# Reading the interface between a minibinder and a Flavobacterium DUF1735 protein

The surface covered by the binder centres on an extended strand of a DUF1735 domain-containing protein from Flavobacterium, with a patch of hydrophobic side chains beside it. The starting minibinder, 94 residues long, pairs its C-terminal strand with that target strand and rests its third helix on the patch.

Target sequence: MKHRIYNRIILITTLVLCTFSCSSDLDFNQVEDFTAQPVVTTNLAYYEAKAPDFEAAGAGLNVYPYIANVDFLNTSFVEEDLIKAELYFRIKNTIARAYNYNITFLDVNNAPVKIINIPVGAYNGTEILEEKTVLFTSADVAILKSTTKMVFSITILPGPPLTASSPGRIEMSSSITAYFDVK

Starting binder: SVEELVKILEKLEKQIEKLKNKKDKIDEIGLKSLRKLVKDFRKDVKKLEKKGDEKKIEELIQKAEEIATKMVTLIFSNLIGTDDVQVEVRFVPN

Modelled complex:
């Protein structure tokens, strides 16, 4: 108990001293250096569509973009303290057509800096579930720091026509977990 | 020790001041709530300085961690534009 209280106090005190404009006259023991490591999880994009929404896709490819603004990636807090992130994507499909999901990361000039592809199979009696986790560490974190937009695109692949009476839906949910090291 | 809790309080007060300077990006109701929590925390630290209750030290450390969590939550809720943000603050030694 006493040791645990001491460790917490040391960690908080070191953080305060680093940001309280400490005098350069103070010598700090390296044992008292510590970091706060916030972990922040939030939703990114959610998309849902039903089979009739794709009625016009009988013969061709239809692209349905959704743009997520990721302004929190353009703050000084992210620039200085972000050490890794995990992006999680989950797609559920009960529509009798196959799809490609593409997530395109765009920089400030709208140039692509990363593309993630998630193929999704056609419904065949059991709900199709696709999950993908993409980890950004070390040099990959720079990709996130340069990203201003994420474009989520559904490309419907060729298959049987969909009509106003066609059953089923597609659902995509996504989240980011960001890990920080604050000195 | 009580001295270290006083330093934590000063850090939290300084962080509140920094958030005030970025009011365009911070919900004013949330900021006002944080300022009250830090003010109440200041009162609790001052009481502990006079009484020296060792059991209260652990309680106040937990309060400080909760306030830090709420600060980070407020920052990201405003940046993202939603309250659906989950935050955990982890403290690790170097």
């Amino acid at each position: 108990m006493k040791h645990r209280i001491y460790n917490r106090i040391i960690l908080i005190t070191t953080l305060v001293l680093c940001t309280f404009s400490c005098s350069s006259d103070l010598d700090f023991n390296q044992v008292e250096d510590f970091t706060a490591q916030p972990v922040v999880t939030t939703n990114l994009a959610y998309y849902e569509a039903k089979a009739p929404d794709f009625e016009a896709a009988g013969a061709g490819l239809n692209v349905y973009p959704y743009i997520a603004n990721v302004d929190f990636l353009n703050t000084s807090f992210v620039e200085e303290d972000l050490i890794k992130a995990e992006l999680y994507f989950r797609i559920k499909n009960t529509i009798a057509r196959a799809y490609n999901y593409n997530i395109t990361f765009l920089d400030v000039n709208n140039a692509p800096v990363k593309i993630i592809n998630i193929p999704v199979g056609a419904y065949n009696g059991t709900e199709i579930l696709e999950e993908k986790t993409v980890l950004f560490t070390s040099a990959d974190v720079a990709i996130l720091k340069s990203t201003t937009k994420m474009v989520f695109s559904i490309t419907i692949l060729p298959g049987p026509p969909l009509t106003a009476s066609s059953p089923g839906r597609i659902e995509m949910s996504s989240s980011i977990t960001a890990y920080f090291d604050v000195k | 020790s009580v001295e270290e809790l006083v330093k934590i309080l000063e850090k939290l007060e300084k962080q509140i001041e920094k958030l005030k300077n970025k009011k365009d990006k911070i919900d004013e109701i949330g900021l006002k709530s944080l300022r009250k929590l830090v003010k109440d925390f200041r009162k609790d630290v001052k009481k502990l300085e006079k009484k020296g209750d060792e059991k209260k030290i652990e309680e106040l450390i937990q309060k400080a961690e909760e306030i830090a969590t709420k600060m980070v939550t407020l920052i990201f809720s405003n940046l993202i534009g939603t309250d659906d943000v989950q935050v955990e603050v982890r403290f690790v030694p170097n």

Every structure and binding outcome here comes from computation, not from experiment. Each mutant is built from the template, meaning the best design so far, and is compared with it.

## The third helix and the hydrophobic patch

The mutant with Lys11Ile and Phe76Leu is predicted to behave as a poorer binder. In the template, Lys11 of the first helix touches target Thr19, while Phe76 of the third helix sits among target Val40, Phe72, Phe77 and Phe180. The mutant cannot be placed reliably on the target. Leucine may fill that aromatic patch less well, but either mutation could be responsible.

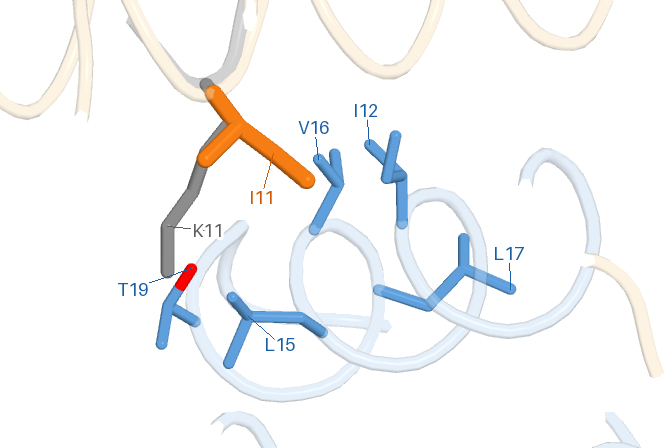
Lys11Ile overlaid on the template's pose near target Leu15, Val16 and Thr19, with the old side chain gray, the new one orange and target residues blue. These views use one predicted model apiece and draw its polar contacts as dashes; the text follows the consensus of the predictions, so the two can differ.

A first look at Lys22Asn suggests that it helps predicted binding. This loop position makes no lasting contact with the target as either lysine or asparagine. The binder settles into a different pose, but no local contact explains the gain. The mutant becomes the template.

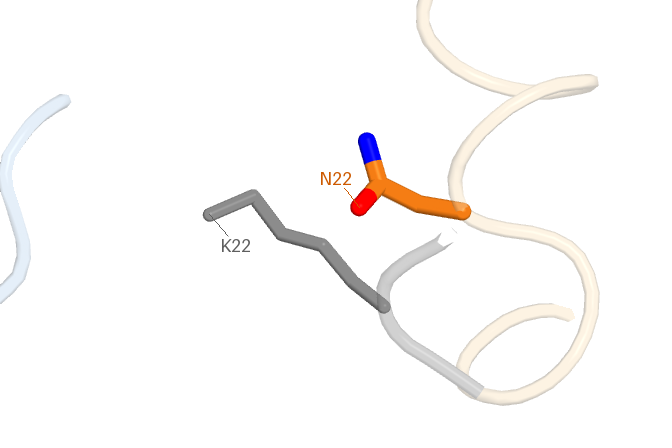
Lys22Asn, with no target residue near enough to be drawn.

The binder with Phe76Tyr is a weaker candidate in the prediction. The template's phenylalanine now lies against target Val40, Phe77 and Phe180. Tyrosine keeps Val40 and Phe180 but trades Phe77 for Val78. Its hydroxyl gains no hydrogen bond to the target, and may be an awkward guest among nonpolar side chains.

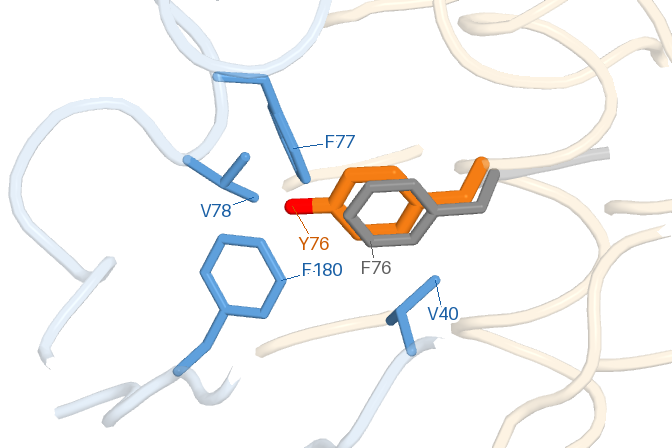
Phe76Tyr beside target Val40, Phe77, Val78 and Phe180.

The Phe76Val mutant is expected to bind less strongly. Valine still reaches target Val40, but falls short of Phe77 and Phe180. In this pose, a short side chain seems to leave the patch underfilled.

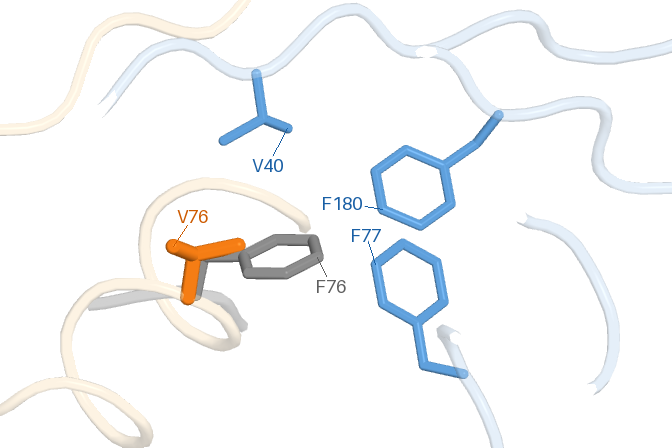
Phe76Val beside target Val40, Phe77 and Phe180.

Mutant Leu79Phe is modelled as a compromised binder. Further along the third helix, leucine touches target Thr75, and phenylalanine keeps that contact while adding target Phe72. The contacts do not account for the loss, a reminder that touching more of the target need not improve a design.

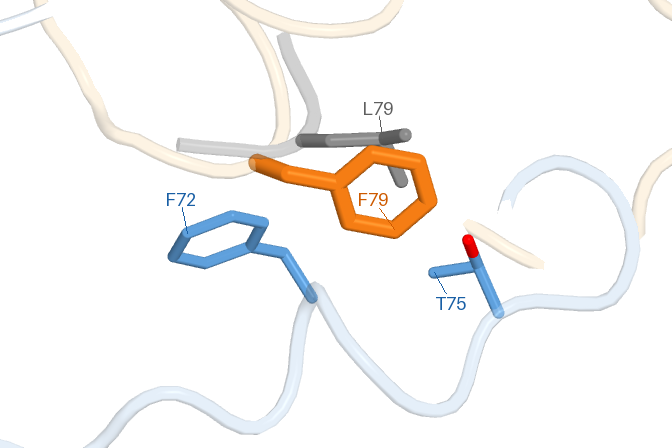
Leu79Phe beside target Phe72 and Thr75.

## The paired strands

Together, Glu4Lys, Lys56Glu and Val92Pro appear to hurt computed binding. Lys4 in the first helix rests on target Phe34, which the glutamate only grazed, and position 56 in the third helix stays clear of the target.

In the binder's strand, Val92 pairs its backbone with target Thr35 and leans on Gln37. Proline touches target Phe34 instead, and binder Asn94 also loses its hold on target Asp33. Proline has no backbone NH to donate, so a frayed strand pairing is a plausible cause, though the mutation is not tested alone.

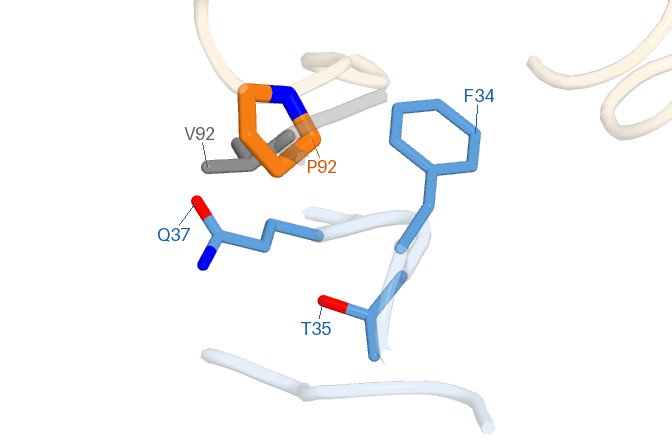
Val92Pro beside target Phe34, Thr35 and Gln37.

The binder with Glu54Lys and Asn94Gln is a stronger candidate by prediction. Position 54, in the third helix, is away from the interface before and after. At the C-terminus, glutamine keeps the backbone pairing and packing with target Asp33, gives up asparagine's additional hydrogen bond to that residue's backbone, and reaches target Thr35. The longer side chain may fit better, or the charge reversal may act indirectly. Both mutations enter the template.

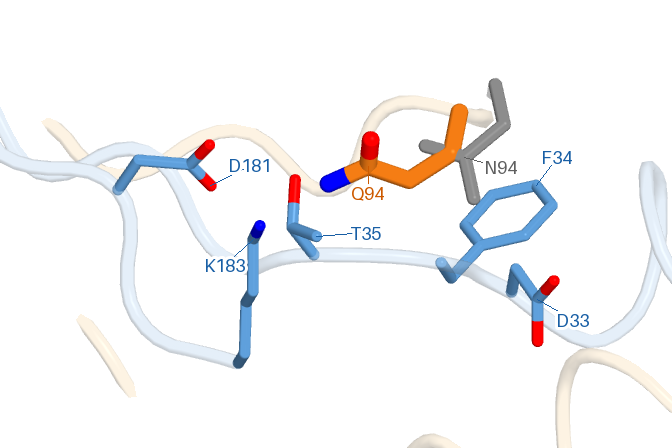
Asn94Gln beside target Asp33, Phe34 and Thr35.

The mutant carrying Val87Ile and Glu88Tyr is expected to bind much less strongly. In the template's strand, Val87 sits on target Val40 and Glu88 pairs its backbone with target Val39. No dependable pose emerges for the mutant. Isoleucine and tyrosine both generally suit strands, so the added bulk may be the difficulty.

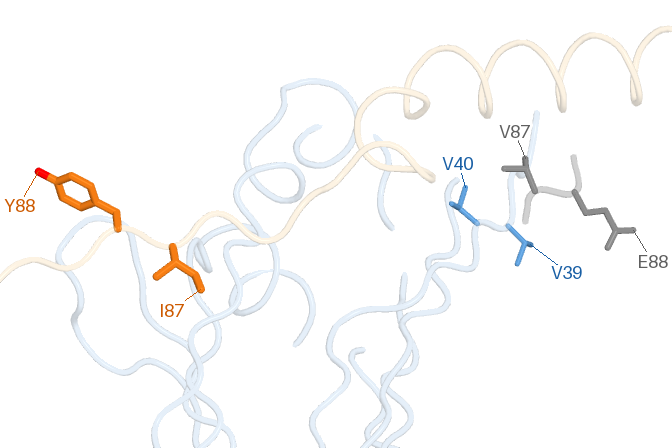
Val87Ile and Glu88Tyr overlaid on the template's pose, beside target Val39 and Val40.

## Around the target's Val40 and along its strand

The Phe76Leu and Asp84Ser mutant is predicted to behave as a far poorer binder. Besides changing the ring that contacts target Val40, Phe77 and Phe180, it alters the loop leading into the binder's strand. There Asp84 hydrogen-bonds to target Asn43 and, through its backbone, to Thr42. The mutant's placement is uncertain. Serine may be too short to reach Asn43, but its effect cannot be separated from that of leucine.

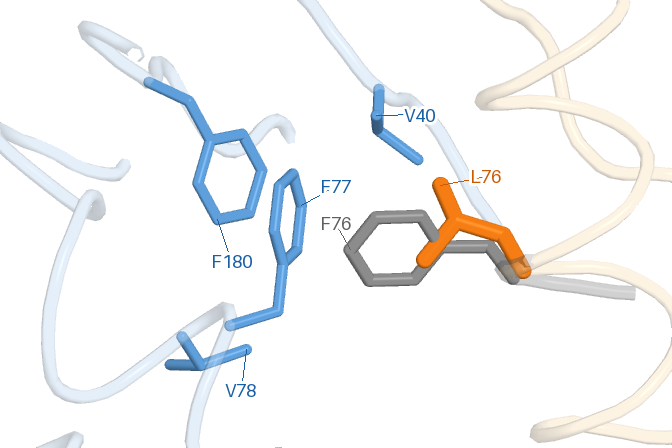
Phe76Leu overlaid on the template's pose, beside target Val40, Phe77 and Phe180.

Taken alone, Phe76Ala seems to hurt modelled binding. Alanine's methyl group only brushes target Val40, and the contacts with Phe77 and Phe180 disappear. As with valine, the likely cost is hydrophobic packing that nothing in this mutant replaces.

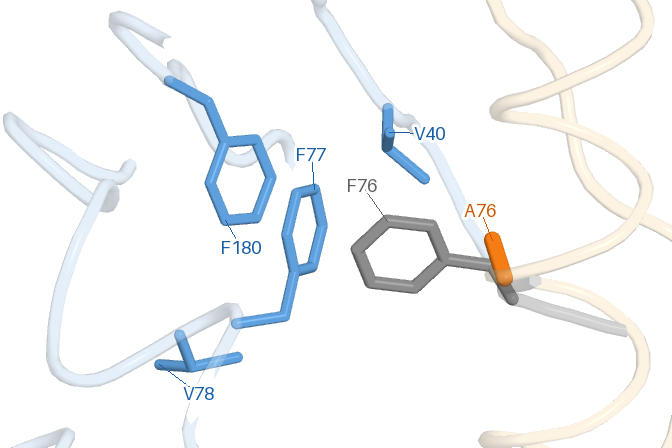
Phe76Ala beside target Val40, Phe77 and Phe180.

The binder with Val87Ile, Val92Tyr and Pro93Phe is a much weaker candidate in the prediction. In the template, Val87 meets target Val40, Val92 meets Thr35 and Gln37, and Pro93 meets Phe34. With all these strand residues enlarged, the complex has no trustworthy pose. Val87Ile has now appeared twice with this result, but always in company, so it remains only a suspect.

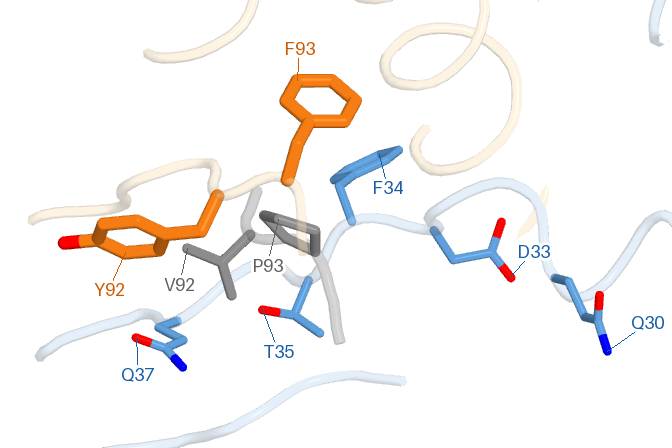
Val92Tyr and Pro93Phe near target Phe34, Thr35 and Gln37.

The mutant combining Asp40Ser, Asp44Asn and Phe76Ala is expected to bind much more strongly. Positions 40 and 44, in the second helix, make no persistent target contact in either form, and Ala76 retains only target Val40. The pose changes, however, bringing the second helix onto the target. Binder Leu31 now meets target Phe77, Leu34 meets Val182, and Arg35 forms a salt bridge with Glu80. Meanwhile, binder Glu4, Lys11 and Pro93 let go of target Phe34.

Phe76Ala alone was unfavorable on this same template, so the aspartate replacements, singly or jointly, make the difference. Removing negative charge may ease the helix's approach to a surface bearing acidic residues, and alanine may leave room for the new arrangement. All three mutations are carried forward.

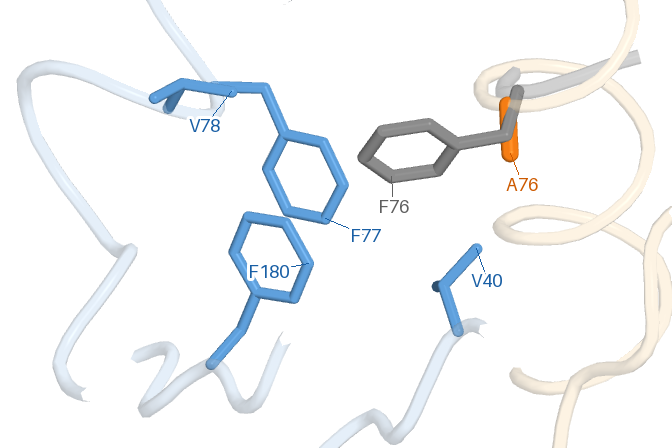
Phe76Ala in the triple mutant, beside target Val40, Phe77 and Phe180.

## The second helix and the neighboring strand

The mutant with Arg35Asn, Val38Asn and Gln94His is modelled as a severely compromised binder. In the template's second helix, Arg35 forms salt bridges with target Glu80 and Asp81, and Val38 lies against target Thr35, Ala36 and Lys183. Neither asparagine holds a contact. His94 keeps the backbone pairing with target Asp33 and touches Asp33, Phe34 and Thr35, but lacks glutamine's hydrogen bond to Thr35.

The pose moves again. Binder Leu31, Leu34 and Arg42 lose their partners, while first-helix Ile8 reaches target Ala36 and Val182, and Lys11 pairs with target Glu80. The loss of both charge pairing and nonpolar packing probably releases the second helix, although no single mutation can be blamed.

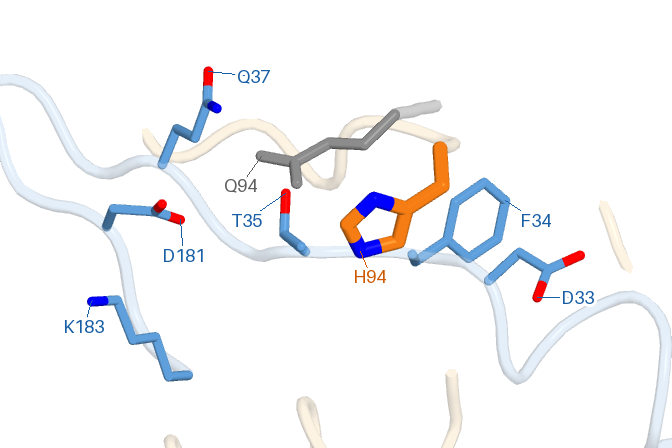
Gln94His beside target Asp33, Phe34 and Thr35.

Leu79Phe with Phe91Ile appears to hurt predicted binding badly. The template's Leu79 rests on target Thr75 and Phe77, and its Phe91, in the strand, covers target Phe34 and Ala36. The mutant finds no convincing position on the target. Leu79Phe was unfavorable alone in an earlier template, and removing the ring at position 91 may add to the cost.

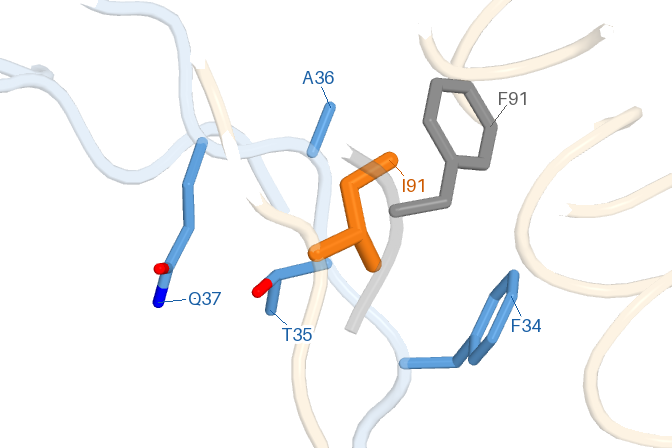
Phe91Ile overlaid on the template's pose, beside target Phe34 and Ala36.

The binder with Glu88Trp and Val89Trp is a far weaker candidate by computation. These residues lie in the middle of the paired strand, with Glu88 bonded backbone to backbone with target Val39, and Val89 against target Pro38. The mutant's pose is unresolved. Neighboring strand side chains point to opposite faces, so the tryptophans may crowd the sheet on either side.

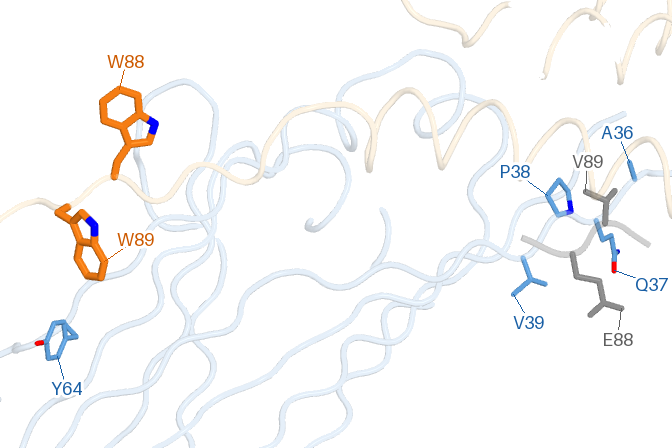
Val89Trp and Glu88Trp overlaid on the template's pose, near target Pro38, Val39 and Tyr64.

The Leu31Asn and Ile61Thr mutant is expected to bind more strongly. In the second helix, asparagine preserves leucine's contact with target Phe77 and adds hydrogen bonds to target Ser76 and Glu80. Binder Asp27 also engages, touching target Thr75 and hydrogen-bonding to both the side chain and backbone of target Ser76.

In the third helix, threonine gives up Ile61's faint contact with target Phe34. Binder Val38 leaves target Ala36 and Lys183, and Arg42 leaves target Val31. An amide plausibly suits the polar rim of the patch better than leucine, though Ile61Thr may contribute too. Both mutations join the template.

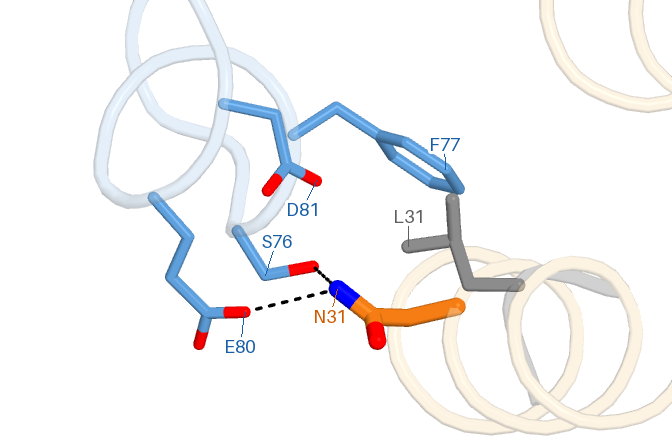
Leu31Asn beside target Ser76, Phe77, Glu80 and Asp81.

The mutant with Asp27Gln and Ile80Ala is predicted to behave as a poorer binder. Glutamine loses the aspartate's contacts with target Thr75 and Ser76 and merely skims Phe77. In the third helix, Ile80 lies against target Thr42 and Phe72, whereas alanine hardly reaches Thr42.

Binder Asn31 also loses its bond to target Glu80, and Arg35 leaves target Val182 and Lys183. New contacts from binder Val38 to target Val182 and Lys183, and from Leu79 to target Phe72, apparently do not compensate. Either the disrupted hydrogen bonds or the reduced packing could explain the result.

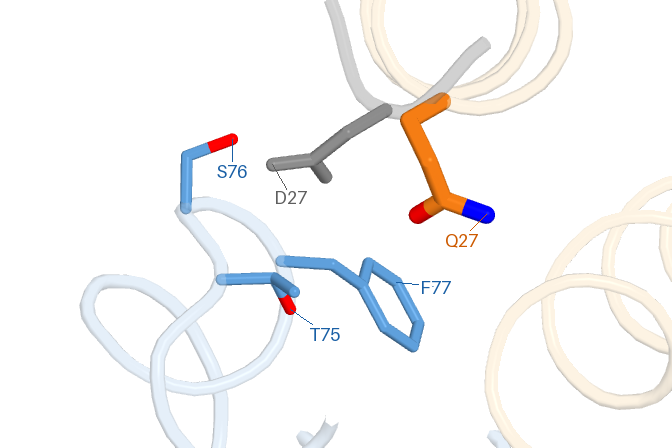
Asp27Gln beside target Thr75, Ser76 and Phe77.

## The whole interface

The best design carries Lys22Asn, Leu31Asn, Asp40Ser, Asp44Asn, Glu54Lys, Ile61Thr, Phe76Ala and Asn94Gln. It is predicted to bind far better than the starting binder, and its interface is modelled with confidence.

Final binder: SVEELVKILEKLEKQIEKLKNNKDKIDEIGNKSLRKLVKSFRKNVKKLEKKGDKKKIEELTQKAEEIATKMVTLIASNLIGTDDVQVEVRFVPQ

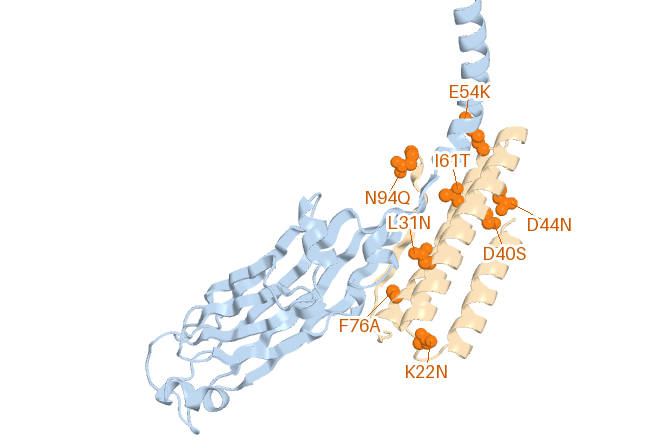
The final complex, with the target pale blue, the binder pale orange and side chains that differ from the start shown as orange spheres.

The predictions favor an unbroken strand pairing, in which binder residues 86, 88, 90, 92 and 94 bond through their backbones to target Thr41, Val39, Gln37, Thr35 and Asp33. Between them, binder Val87, Val89, Phe91 and Pro93 supply nonpolar packing on target Val40, Pro38, Ala36 and Phe34. Binder Asp84 secures the strand's entrance at target Thr42 and Asn43.

Over the hydrophobic patch, the favored side chains are aliphatic: binder Leu34, Ile75 and Leu79 on target Phe77, and Ile80 on target Phe72. Position 76 depends on context. Phenylalanine fares best among single mutations in the earlier pose, while alanine is accommodated once the second helix engages.

On that helix, the predictions favor short hydrogen-bonding residues at positions 27 and 31 facing target Ser76, a positive charge at 35 facing target Glu80 and Asp81, and neutral residues at 40 and 44. Binder Phe41 and Val45 add hydrophobic cover for target Phe34.

The changes to avoid include phenylalanine at binder position 79. Judging from combined mutations, the predictions also disfavor proline in place of a backbone-paired residue, extra bulk along the strand, a smaller side chain at 80 or 91, and stripping the second helix of its salt bridges and packing.